Q: The target is lysozyme from Cyanophyceae, an enzyme that cuts bacterial cell walls, possibly shown as a single domain. Its sequence: MGYGHTGTVKSGMKITEAQAEQRLKRELKKFEIAVENALKTSVNDNQFSALVSFTFNLGSDNLRRSTLLQLLNNGKTQQAADEFLKWNQAGRQVLKGLTFRRQAERALFLGEDWRPFRDDNG
The binder is a nanobody, numbered straight along its chain. Its starting sequence: QVQLQESGGGLVEAGGSLRLSCLGSGLFAFLFAVGWFRQAPGKEREFVASIGRRDGSTNYADSVKGRFTISRDNAKNTVYLQMSSLKPEDTAVYYCAGLAYSLEAVWGQGTQVTVSS

Structure prediction before any mutation:
């Protein structure tokens, strides 16, 4: 998603947005189902959205095997939130972008200020 | 791609009320959360309130609980912040922000709220 575009606004922009919306809707549904199947407890909207983001980025297998999910399913919500922060590597290297994403996911999960981790957007 | 536009700011006396609006365009309905943040002169931008996408769950900073109410009208692609019992310390630029699916924050331009004593 994001291949084959130049970032230039064209007369076909509305058609492209509609296609992007349909793809996003399908992808969200797929990952929502994966998260629903993994959960053994109720979660609020913020928690669910953070888990969908995590699962979209890292895959369903990683969610299912994570200490994050185990803690959450056992009611250890704060400890589960902290587990997001551990998923910040590609290969053996910590990546700044993954760290920022995990921090935003944790903040969303906790219903906290989810913005500060990407502080230079405006 | 999402664009956010705030409105409803202004000058109000202490104890008064204002309603801020955040009008969204594009993929607004797909933001994981929409919220309000504020920045007073010389201070860091701080969280005020947020509302979730699926169930409309709300969260508030302690400093505004009981005085501010966030709400959402999906038909109008608009999120509101109803501010009541305003205090001079509520004076700030108020920003609407959304958390996109990519986890990039999307920000509006901001609207000034000034509460006079």
């Amino acid at each position: 998603m994001g291949y084959g575009h130049t970032g230039t606004v064209k007369s076909g922009m509305k058609i492209t947005e509609a296609q992007a919306e349909q793809r996003l809707k399908r992808e969200l549904k797929k990952f929502e189902i994966a998260v629903e199947n993994a959960l053994k407890t109720s979660v609020n909207d913020n928690q669910f959205s953070a888990l969908v983001s995590f699962t979209f980025n890292l895959g369903s297998d990683n969610l299912r095997r994570s200490t994050l999910l185990q803690l959450l399913n056992n009611g250890k919500t704060q400890q589960a939130a902290d587990e997001f922060l551990k998923w910040n590597q590609a290969g053996r290297q910590v990546l700044k972008g993954l760290t920022f994403r995990r921090q935003a996911e944790r903040a969303l999960f906790l219903g906290e200020d989810w913005r500060p981790f990407r502080d230079d957007n405006g | 791609q999402v664009q956010l536009q705030e409105s409803g700011g202004g000058l109000v006396e202490a104890g008064g009320s204002l309603r801020l609006s955040c009008l969204g365009s594009g993929l607004f309905a797909f933001l994981f959360a929409v919220g309000w943040f504020r920045q007073a002169p010389g201070k860091e931008r701080e969280f005020v309130a947020s509302i979730g996408r699926r169930d409309g769950s709300t969260n508030y900073a302690d400093s505004v609980k009981g005085r501010f109410t966030i709400s959402r009208d999906n038909a109008k692609n608009t999120v509101y912040l109803q501010m009541s019992s305003l205090k001079p310390e509520d004076t700030a630029v108020y920003y609407c922000a959304g958390l996109a699916y990519s986890l990039e924050a999307v920000w509006g331009q901001g609207t000034q709220v000034t509460v006079s004593s």
Which surface of the target does it cover?

A: Mostly a helical one. L24, L28, F48, V52, F56 and L108 form a greasy patch, with W114 in a loop beside it. Charges surround them: E21, E32, E36, D45 and E105 are acidic, while K25, R101, R115 and R118 are basic. In the starting design, F30 and F32 of CDR1 lie on the helices, R53, R54 and D55 of CDR2 gather near E32 and D45, and L99, Y101 and L103 of CDR3 reach the greasy patch and its edge. Structures and outcomes alike are computed from modelled complexes, not measured, so whether any of these designs really binds is unknown.

Q: The starting design is the first reference. Take Y101E/L103Q, which puts an acid and an amide into CDR3. Is predicted binding diminished?

A: Yes, it is plainly diminished in the prediction, and the reference stays. In the reference, Y101 lies against target L24, L28 and F56, and L103 against A104 and E105. The variant's placement is too uncertain to read new contacts. A likely reason is that charged and polar side chains suit this greasy area poorly, though the pair can't be separated.

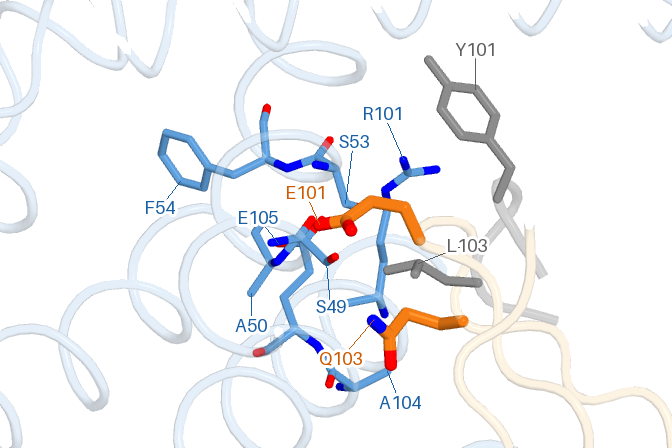
Y101E/L103Q near target residues S49, S53, R101, A104 and E105, laid onto the earlier design's pose, with old side chains gray, new ones orange and the target's blue. The close-ups each come from a single predicted structure, whose polar contacts are dashed; the text counts only contacts that most of the models share.

Q: Next is G52F/A105R: an aromatic ring in CDR2 and a long basic side chain late in CDR3. What is the expected affinity change?

A: A large increase is predicted, so F52 and R105 join the reference. G52 hardly reaches D45, whereas F52 packs against D45 and N46. A105 has no steady contact, whereas R105 lies on W114 and P116. The binder also shifts: S57 gains a hydrogen bond to D45 and Y101 reaches S49, while R54 loses its backbone bond to D45 and L99 its contact with L108. Probably the larger side chains help by filling space that was barely used, but neither is tested alone.

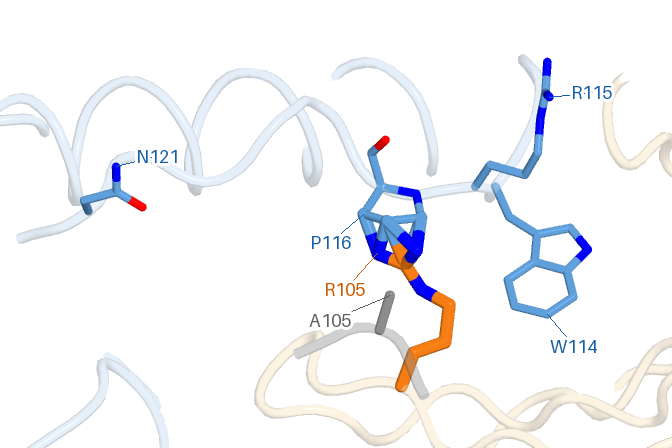
A105R beside target residues W114, R115, P116 and N121.

Q: In this round, L99I/S102G reshapes one CDR3 side chain and removes another. Is it expected to keep, gain or lose binding?

A: It is likely to lose binding, by a wide margin, so the reference stands. L99 packs on W114; I99 sits on P116 and F117 instead. S102 makes only marginal contact, and so does G102. Binder Y101 loses its backbone hydrogen bond to target R101, while R105 gains one to the backbone of R115. The lost W114 contact may matter, but these changes don't fully explain so large a drop.

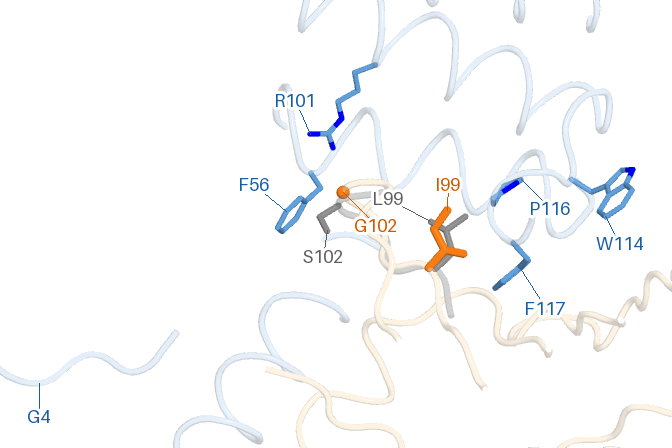
L99I and S102G near target residues G4, R101, W114, P116 and F117.

Q: R54H/L103Y puts a smaller ring in CDR2 and a larger one in CDR3. Is it a predicted improvement over the reference?

A: No, it is predicted to be a large step backward, and nothing is carried forward. R54 rests on F48, and L103 on A104 and E105. No reliable placement emerges for the variant, so its contacts can't say which mutation is responsible. One possibility is that the bulkier, more polar tyrosine fits poorly where leucine sat.

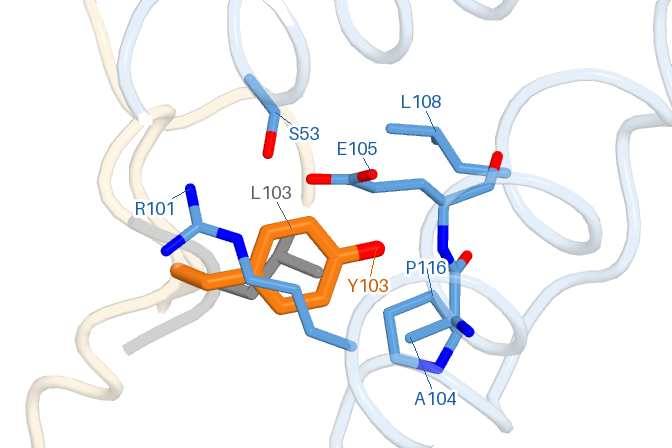
L103Y near target residues S53, R101, A104, E105 and L108.

Q: What about R54N/Y101L, which shortens the CDR2 arginine and replaces the CDR3 tyrosine with an aliphatic side chain? Is predicted binding diminished?

A: Yes, strongly, and the reference is unchanged. Y101 hydrogen-bonds to E32, packs on S49, V52 and S53, and makes backbone hydrogen bonds to S53 and R101. R54 packs on F48. The variant again has no trustworthy placement. Leucine can't replace tyrosine's side-chain hydrogen bond, which is a plausible part of the loss, but R54N changes too.

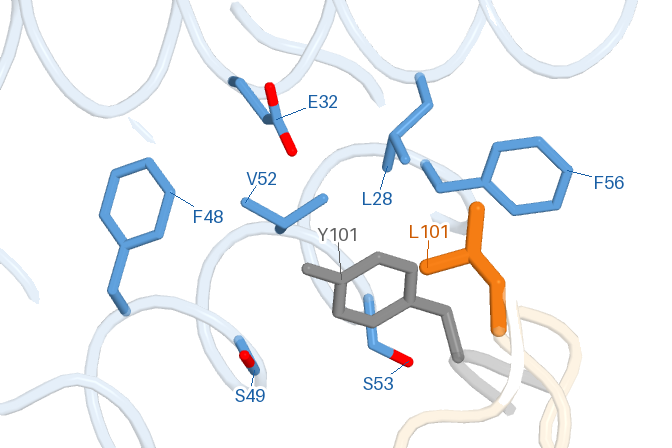
Y101L near target residues L28, E32, S49, V52, S53 and F56.

Q: F30Y/D55L adds a hydroxyl in CDR1 and swaps an acid for a greasy side chain in CDR2. What is the expected affinity change?

A: A large increase, by prediction; Y30 and L55 enter the reference. D55 packs against D45, another acid. L55 keeps that packing and adds a backbone hydrogen bond, as does neighboring G56. Y30 stays on L24 but trades L28 for F56, and R105 lets go of W114. Relief of the repulsion between two acids probably contributes, though F30Y arrives with it.

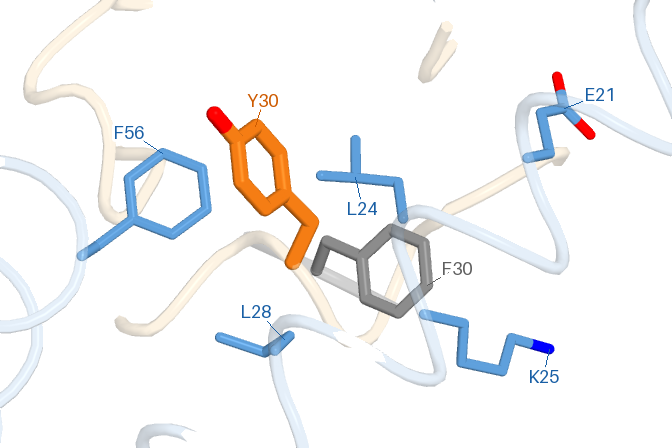
F30Y beside target residues E21, L24, K25, L28 and F56.

Q: With Y101F/L103Y, one CDR3 position loses a hydroxyl and another gains a ring. Is binding expected to be kept, gained or lost?

A: Lost, and heavily, in the prediction; the reference remains. F101 keeps the packing on L28, S49 and V52 and the backbone bonds to S53 and R101, but not the hydrogen bond to E32. Y103 keeps A104 and E105, adds R101, and hydrogen-bonds to the backbone of A104. The missing E32 bond may contribute; the added contacts at 103 evidently don't rescue the variant.

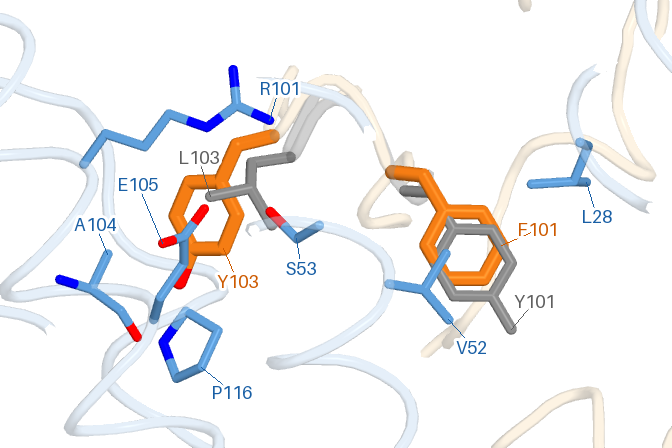
Y101F and L103Y near target residues L28, V52, S53, R101, A104 and E105.

Q: F32E/L103I brings an acid into CDR1 and a branched side chain into CDR3. Is it a predicted improvement over the reference?

A: No, a large step backward is predicted, and the reference holds. F32 packs on S49 and L108. Its replacement hydrogen-bonds to S49 but loses L108 and sits near the target's own E32, a clash of like charges that probably hurts. I103 keeps A104 and E105 and adds R101. Elsewhere, Y101 loses E32, S49 and V52, outweighing new contacts by Y30, F47 and L99.

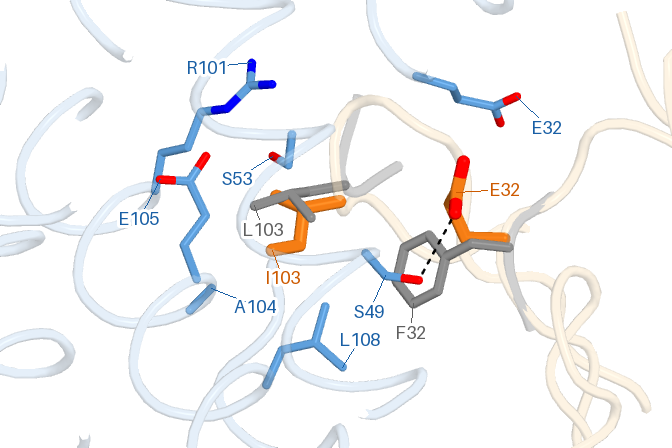
F32E and L103I near target residues E32, S49, S53, R101, A104, E105 and L108.

Q: V34M/L55Y lengthens a CDR1 side chain and puts an aromatic one in CDR2. Is predicted binding diminished?

A: No, it is about the same, so the reference keeps V34 and L55. Y55 retains the packing and backbone hydrogen bond at D45 and adds N44. M34 only grazes F117, where V34 has no steady contact. Q1, L27 and Y30 all pick up contacts with Y3, yet no gain is predicted. Position 55 seems to accept either side chain, perhaps because both avoid a negative charge beside D45.

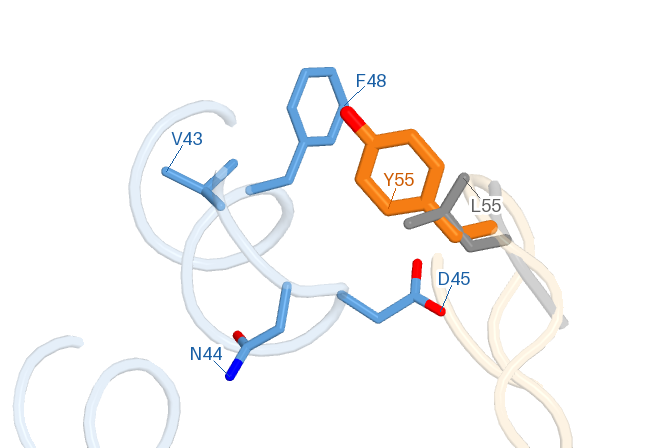
L55Y beside target residues V43, N44, D45 and F48.

Q: F52K/G98D places a base in CDR2 and an acid at the start of CDR3. What is the expected affinity change?

A: A large decrease is predicted, and the reference stays. F52 packs on D45, N46 and L108, and G98 just brushes W114. The variant's pose can't be trusted. Lysine might be drawn to D45, but it lacks the aromatic face that phenylalanine offers, which may count for more. G98D could equally be to blame.

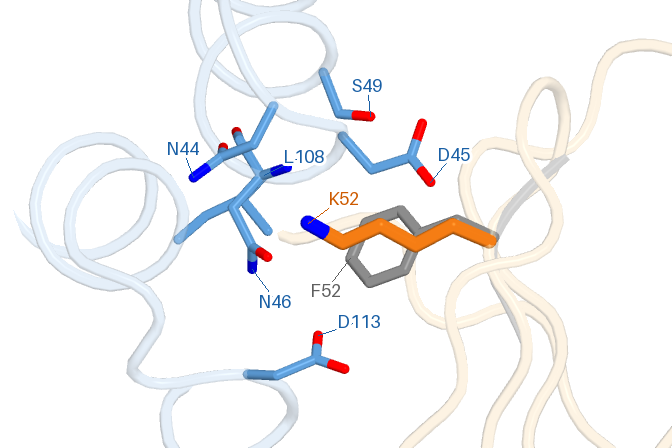
F52K near target residues D45, N46, S49 and L108, laid onto the earlier design's pose.

Q: S57Y/A97R enlarges two small residues, one in CDR2 and one in CDR3. Is it expected to keep, gain or lose binding?

A: It is likely to lose binding, by a large margin; the reference is unchanged. S57 holds D45 through both side-chain and backbone hydrogen bonds. Y57 keeps the backbone bond and packs on N44 and D45, but the side-chain bond is gone. R97 finds no steady contact, and L103 loses E105. The lost bond to D45 is a reasonable suspect, not a proven one.

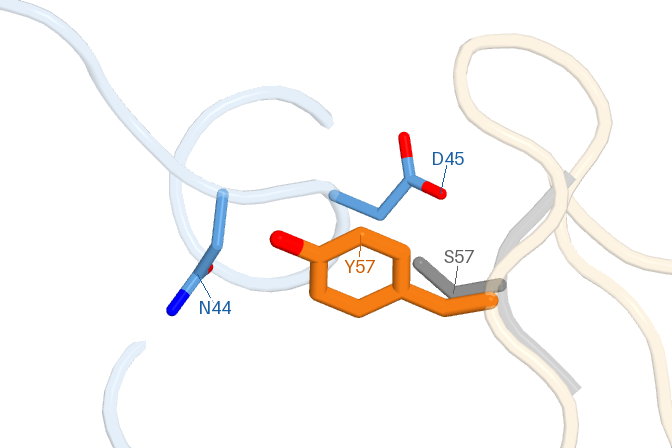
S57Y beside target residues N44 and D45.

Q: Now G35L/F52I, a bulky residue in CDR1 and an aliphatic one in CDR2. Is it a predicted improvement over the reference?

A: No, it is predicted to be plainly worse, so neither mutation is kept. I52 holds on to D45 and N46 but loses L108, perhaps because it is smaller than phenylalanine. L35 packs on W114, which G35 hardly meets. The binder shifts, Y101 gains S53 and L103 loses E105. More contact with W114 is evidently not enough here.

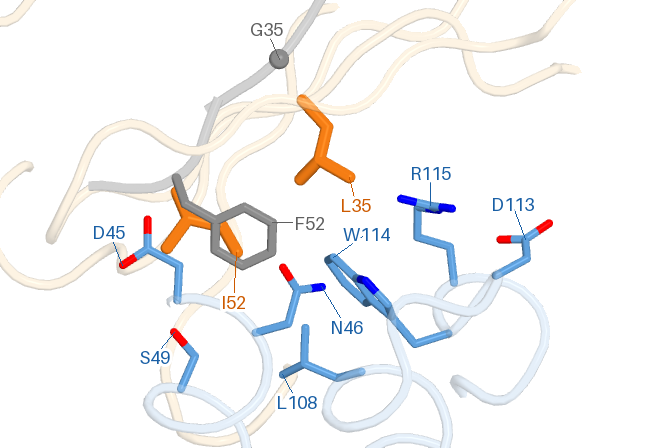
F52I and G35L near target residues D45, N46, L108, W114 and R115.

Q: Y30F/L99E removes the CDR1 hydroxyl and makes a CDR3 residue acidic. Is predicted binding diminished?

A: No, it is plainly enhanced in the prediction. The reference takes on E99 and returns to F30, keeping F52, L55 and R105. F30 packs on L28 and F56, where Y30 lay on L24 and F56. E99 still packs on W114, as L99 did. The binder shifts as well, but the listed contacts don't explain the gain or show which mutation brings it.

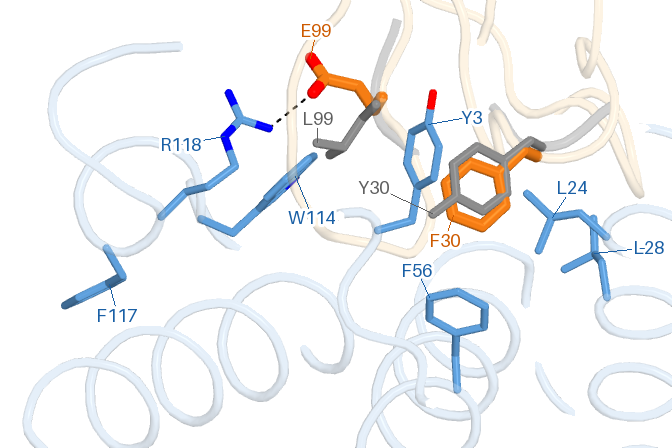
Y30F and L99E near target residues L24, L28, F56, W114, F117 and R118.

Q: F52R/E99D puts a base in CDR2 and shortens the CDR3 acid. What is the expected affinity change?

A: A plain decrease is predicted, and the reference stays. R52 still packs on D45 and hydrogen-bonds to N46, but the contact with L108 is lost. D99 remains on W114, while S57 no longer packs on D45. The polar contacts of arginine probably don't make up for the lost greasy one, though E99D may share the blame.

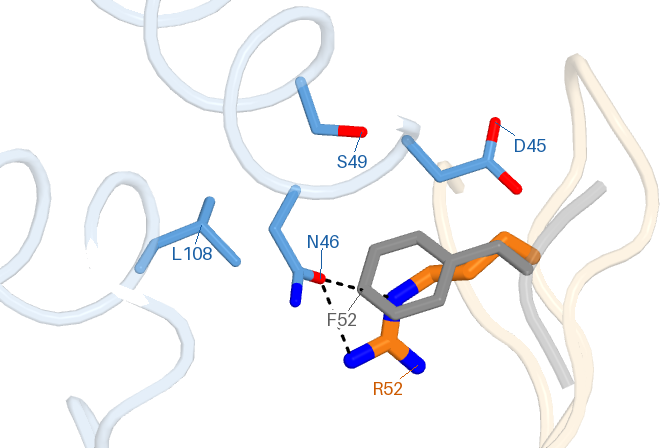
F52R beside target residues D45, N46, S49 and L108.

Q: F32M/L103Y replaces an aromatic residue in CDR1 and adds one in CDR3. Is binding expected to be kept, gained or lost?

A: Lost, by a large margin, according to the prediction; the reference holds. M32 keeps S49 and L108 but not W114. L103 packs on R101 and R118 and makes a backbone hydrogen bond to R118. Y103 packs on S53, A104, E105, L108 and W114 instead, without that bond. F30 trades F56 for K25, and Y101 loses L28. Losing the aromatic ring at 32 and the R118 bond may both matter; wider packing at 103 doesn't compensate.

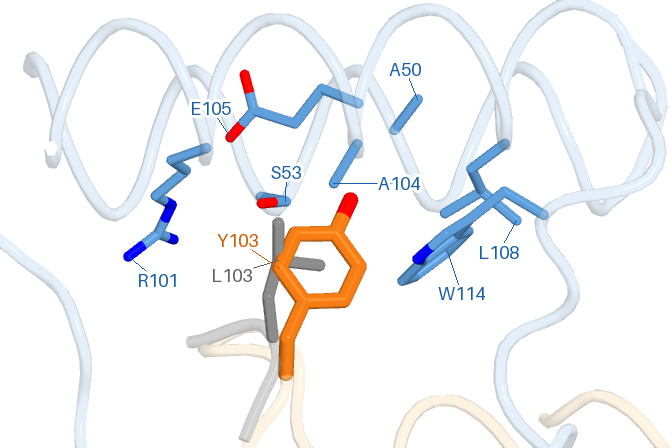
L103Y near target residues S53, R101, A104, E105, L108 and W114.

Q: R53K/R54H alters two neighboring basic residues in CDR2. Is it a predicted improvement over the reference?

A: No, it is on par, so the reference keeps both arginines. K53 preserves the salt bridge with E32, as its positive charge would suggest. H54 stays on F48 and adds E36. L55 gains N44, while F52 loses L108 and S57 its packing on D45. The mixed changes fit a neutral prediction.

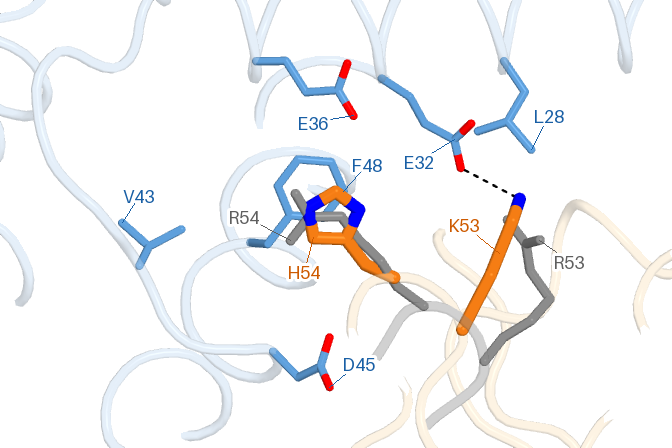
R54H and R53K near target residues E32, E36, D45 and F48.

Q: A29E/R54H adds an acid to CDR1 and repeats the histidine in CDR2. Is predicted binding diminished?

A: No, it is essentially undiminished, and the reference is not replaced. E29 packs on K25, a suitable partner of opposite charge, where A29 has only slight contact with L28 and E32. H54 keeps F48. L55 gains N44 and Y101 gains S53, but F30 loses L28 and S57 its packing on D45. That histidine keeps the F48 contact may be why it is tolerated.

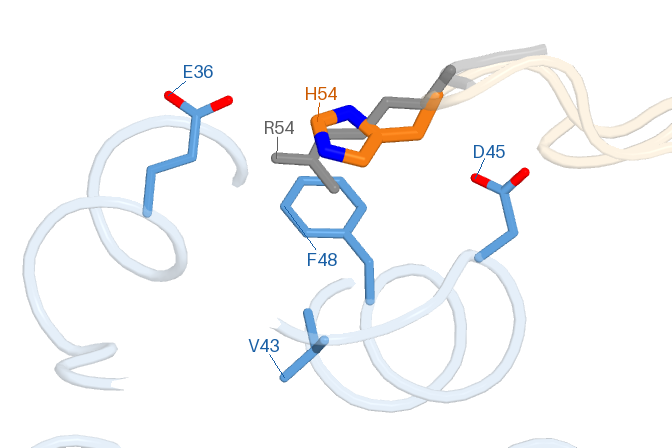
R54H beside target residues E36, V43, D45 and F48.

Q: Which design is best overall, and what is its sequence?

A: The best is the reference set by Y30F/L99E. It differs from the start by G52F, D55L, L99E and A105R, and is predicted to bind far better. Its sequence: QVQLQESGGGLVEAGGSLRLSCLGSGLFAFLFAVGWFRQAPGKEREFVASIFRRLGSTNYADSVKGRFTISRDNAKNTVYLQMSSLKPEDTAVYYCAGEAYSLERVWGQGTQVTVSS

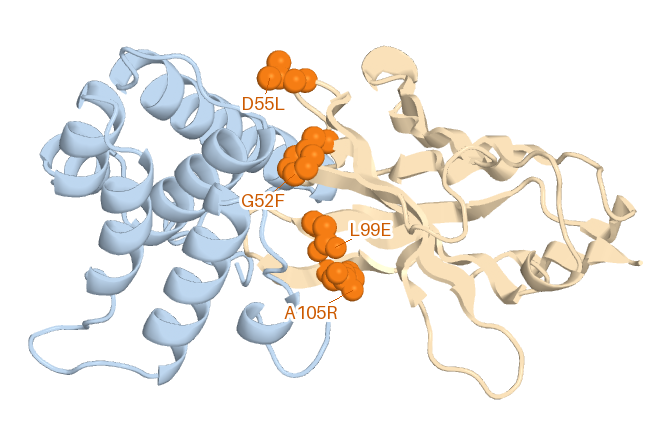
The whole final complex, with the target pale blue, the binder pale orange and the side chains that differ from the start shown as orange spheres.

Q: What, then, does this target want from a binder?

A: The predictions favor an aromatic, greasy core with well-placed polar contacts around it. In CDR1, keep an aromatic residue at 30 and phenylalanine at 32, over L28, F56, S49, L108 and W114. Both replacements at 32, glutamate and methionine, fare much worse, though always with a change at 103.

In CDR2, phenylalanine at 52 is favored against D45, N46 and L108; lysine, arginine and isoleucine all come out worse in pairs. At 53, a positive charge serves E32, and lysine appears to do as well as arginine. Position 54 tolerates histidine in two neutral pairs. At 55, leucine or tyrosine looks better than an acid facing D45. Small, hydrogen-bonding S57 is the safer choice beside that same residue.

In CDR3, Y101 combines packing on L28, S49 and V52 with a hydrogen bond to E32, and every variant that changes it is predicted to be worse. Keep L103 too: glutamine, isoleucine and tyrosine all appear in losing pairs, tyrosine with three different partners. Glutamate at 99 is favored beside W114, for reasons the contacts leave unclear. R105 arrives with a large gain, but in the final model it packs on R115, a like charge, so its own value remains uncertain.

Avoid acids near E32 or D45, and don't trade the aromatic core for extra contacts at the edge. Most of these mutations were tried in pairs, so each lesson about a single position is a lead, not a proof.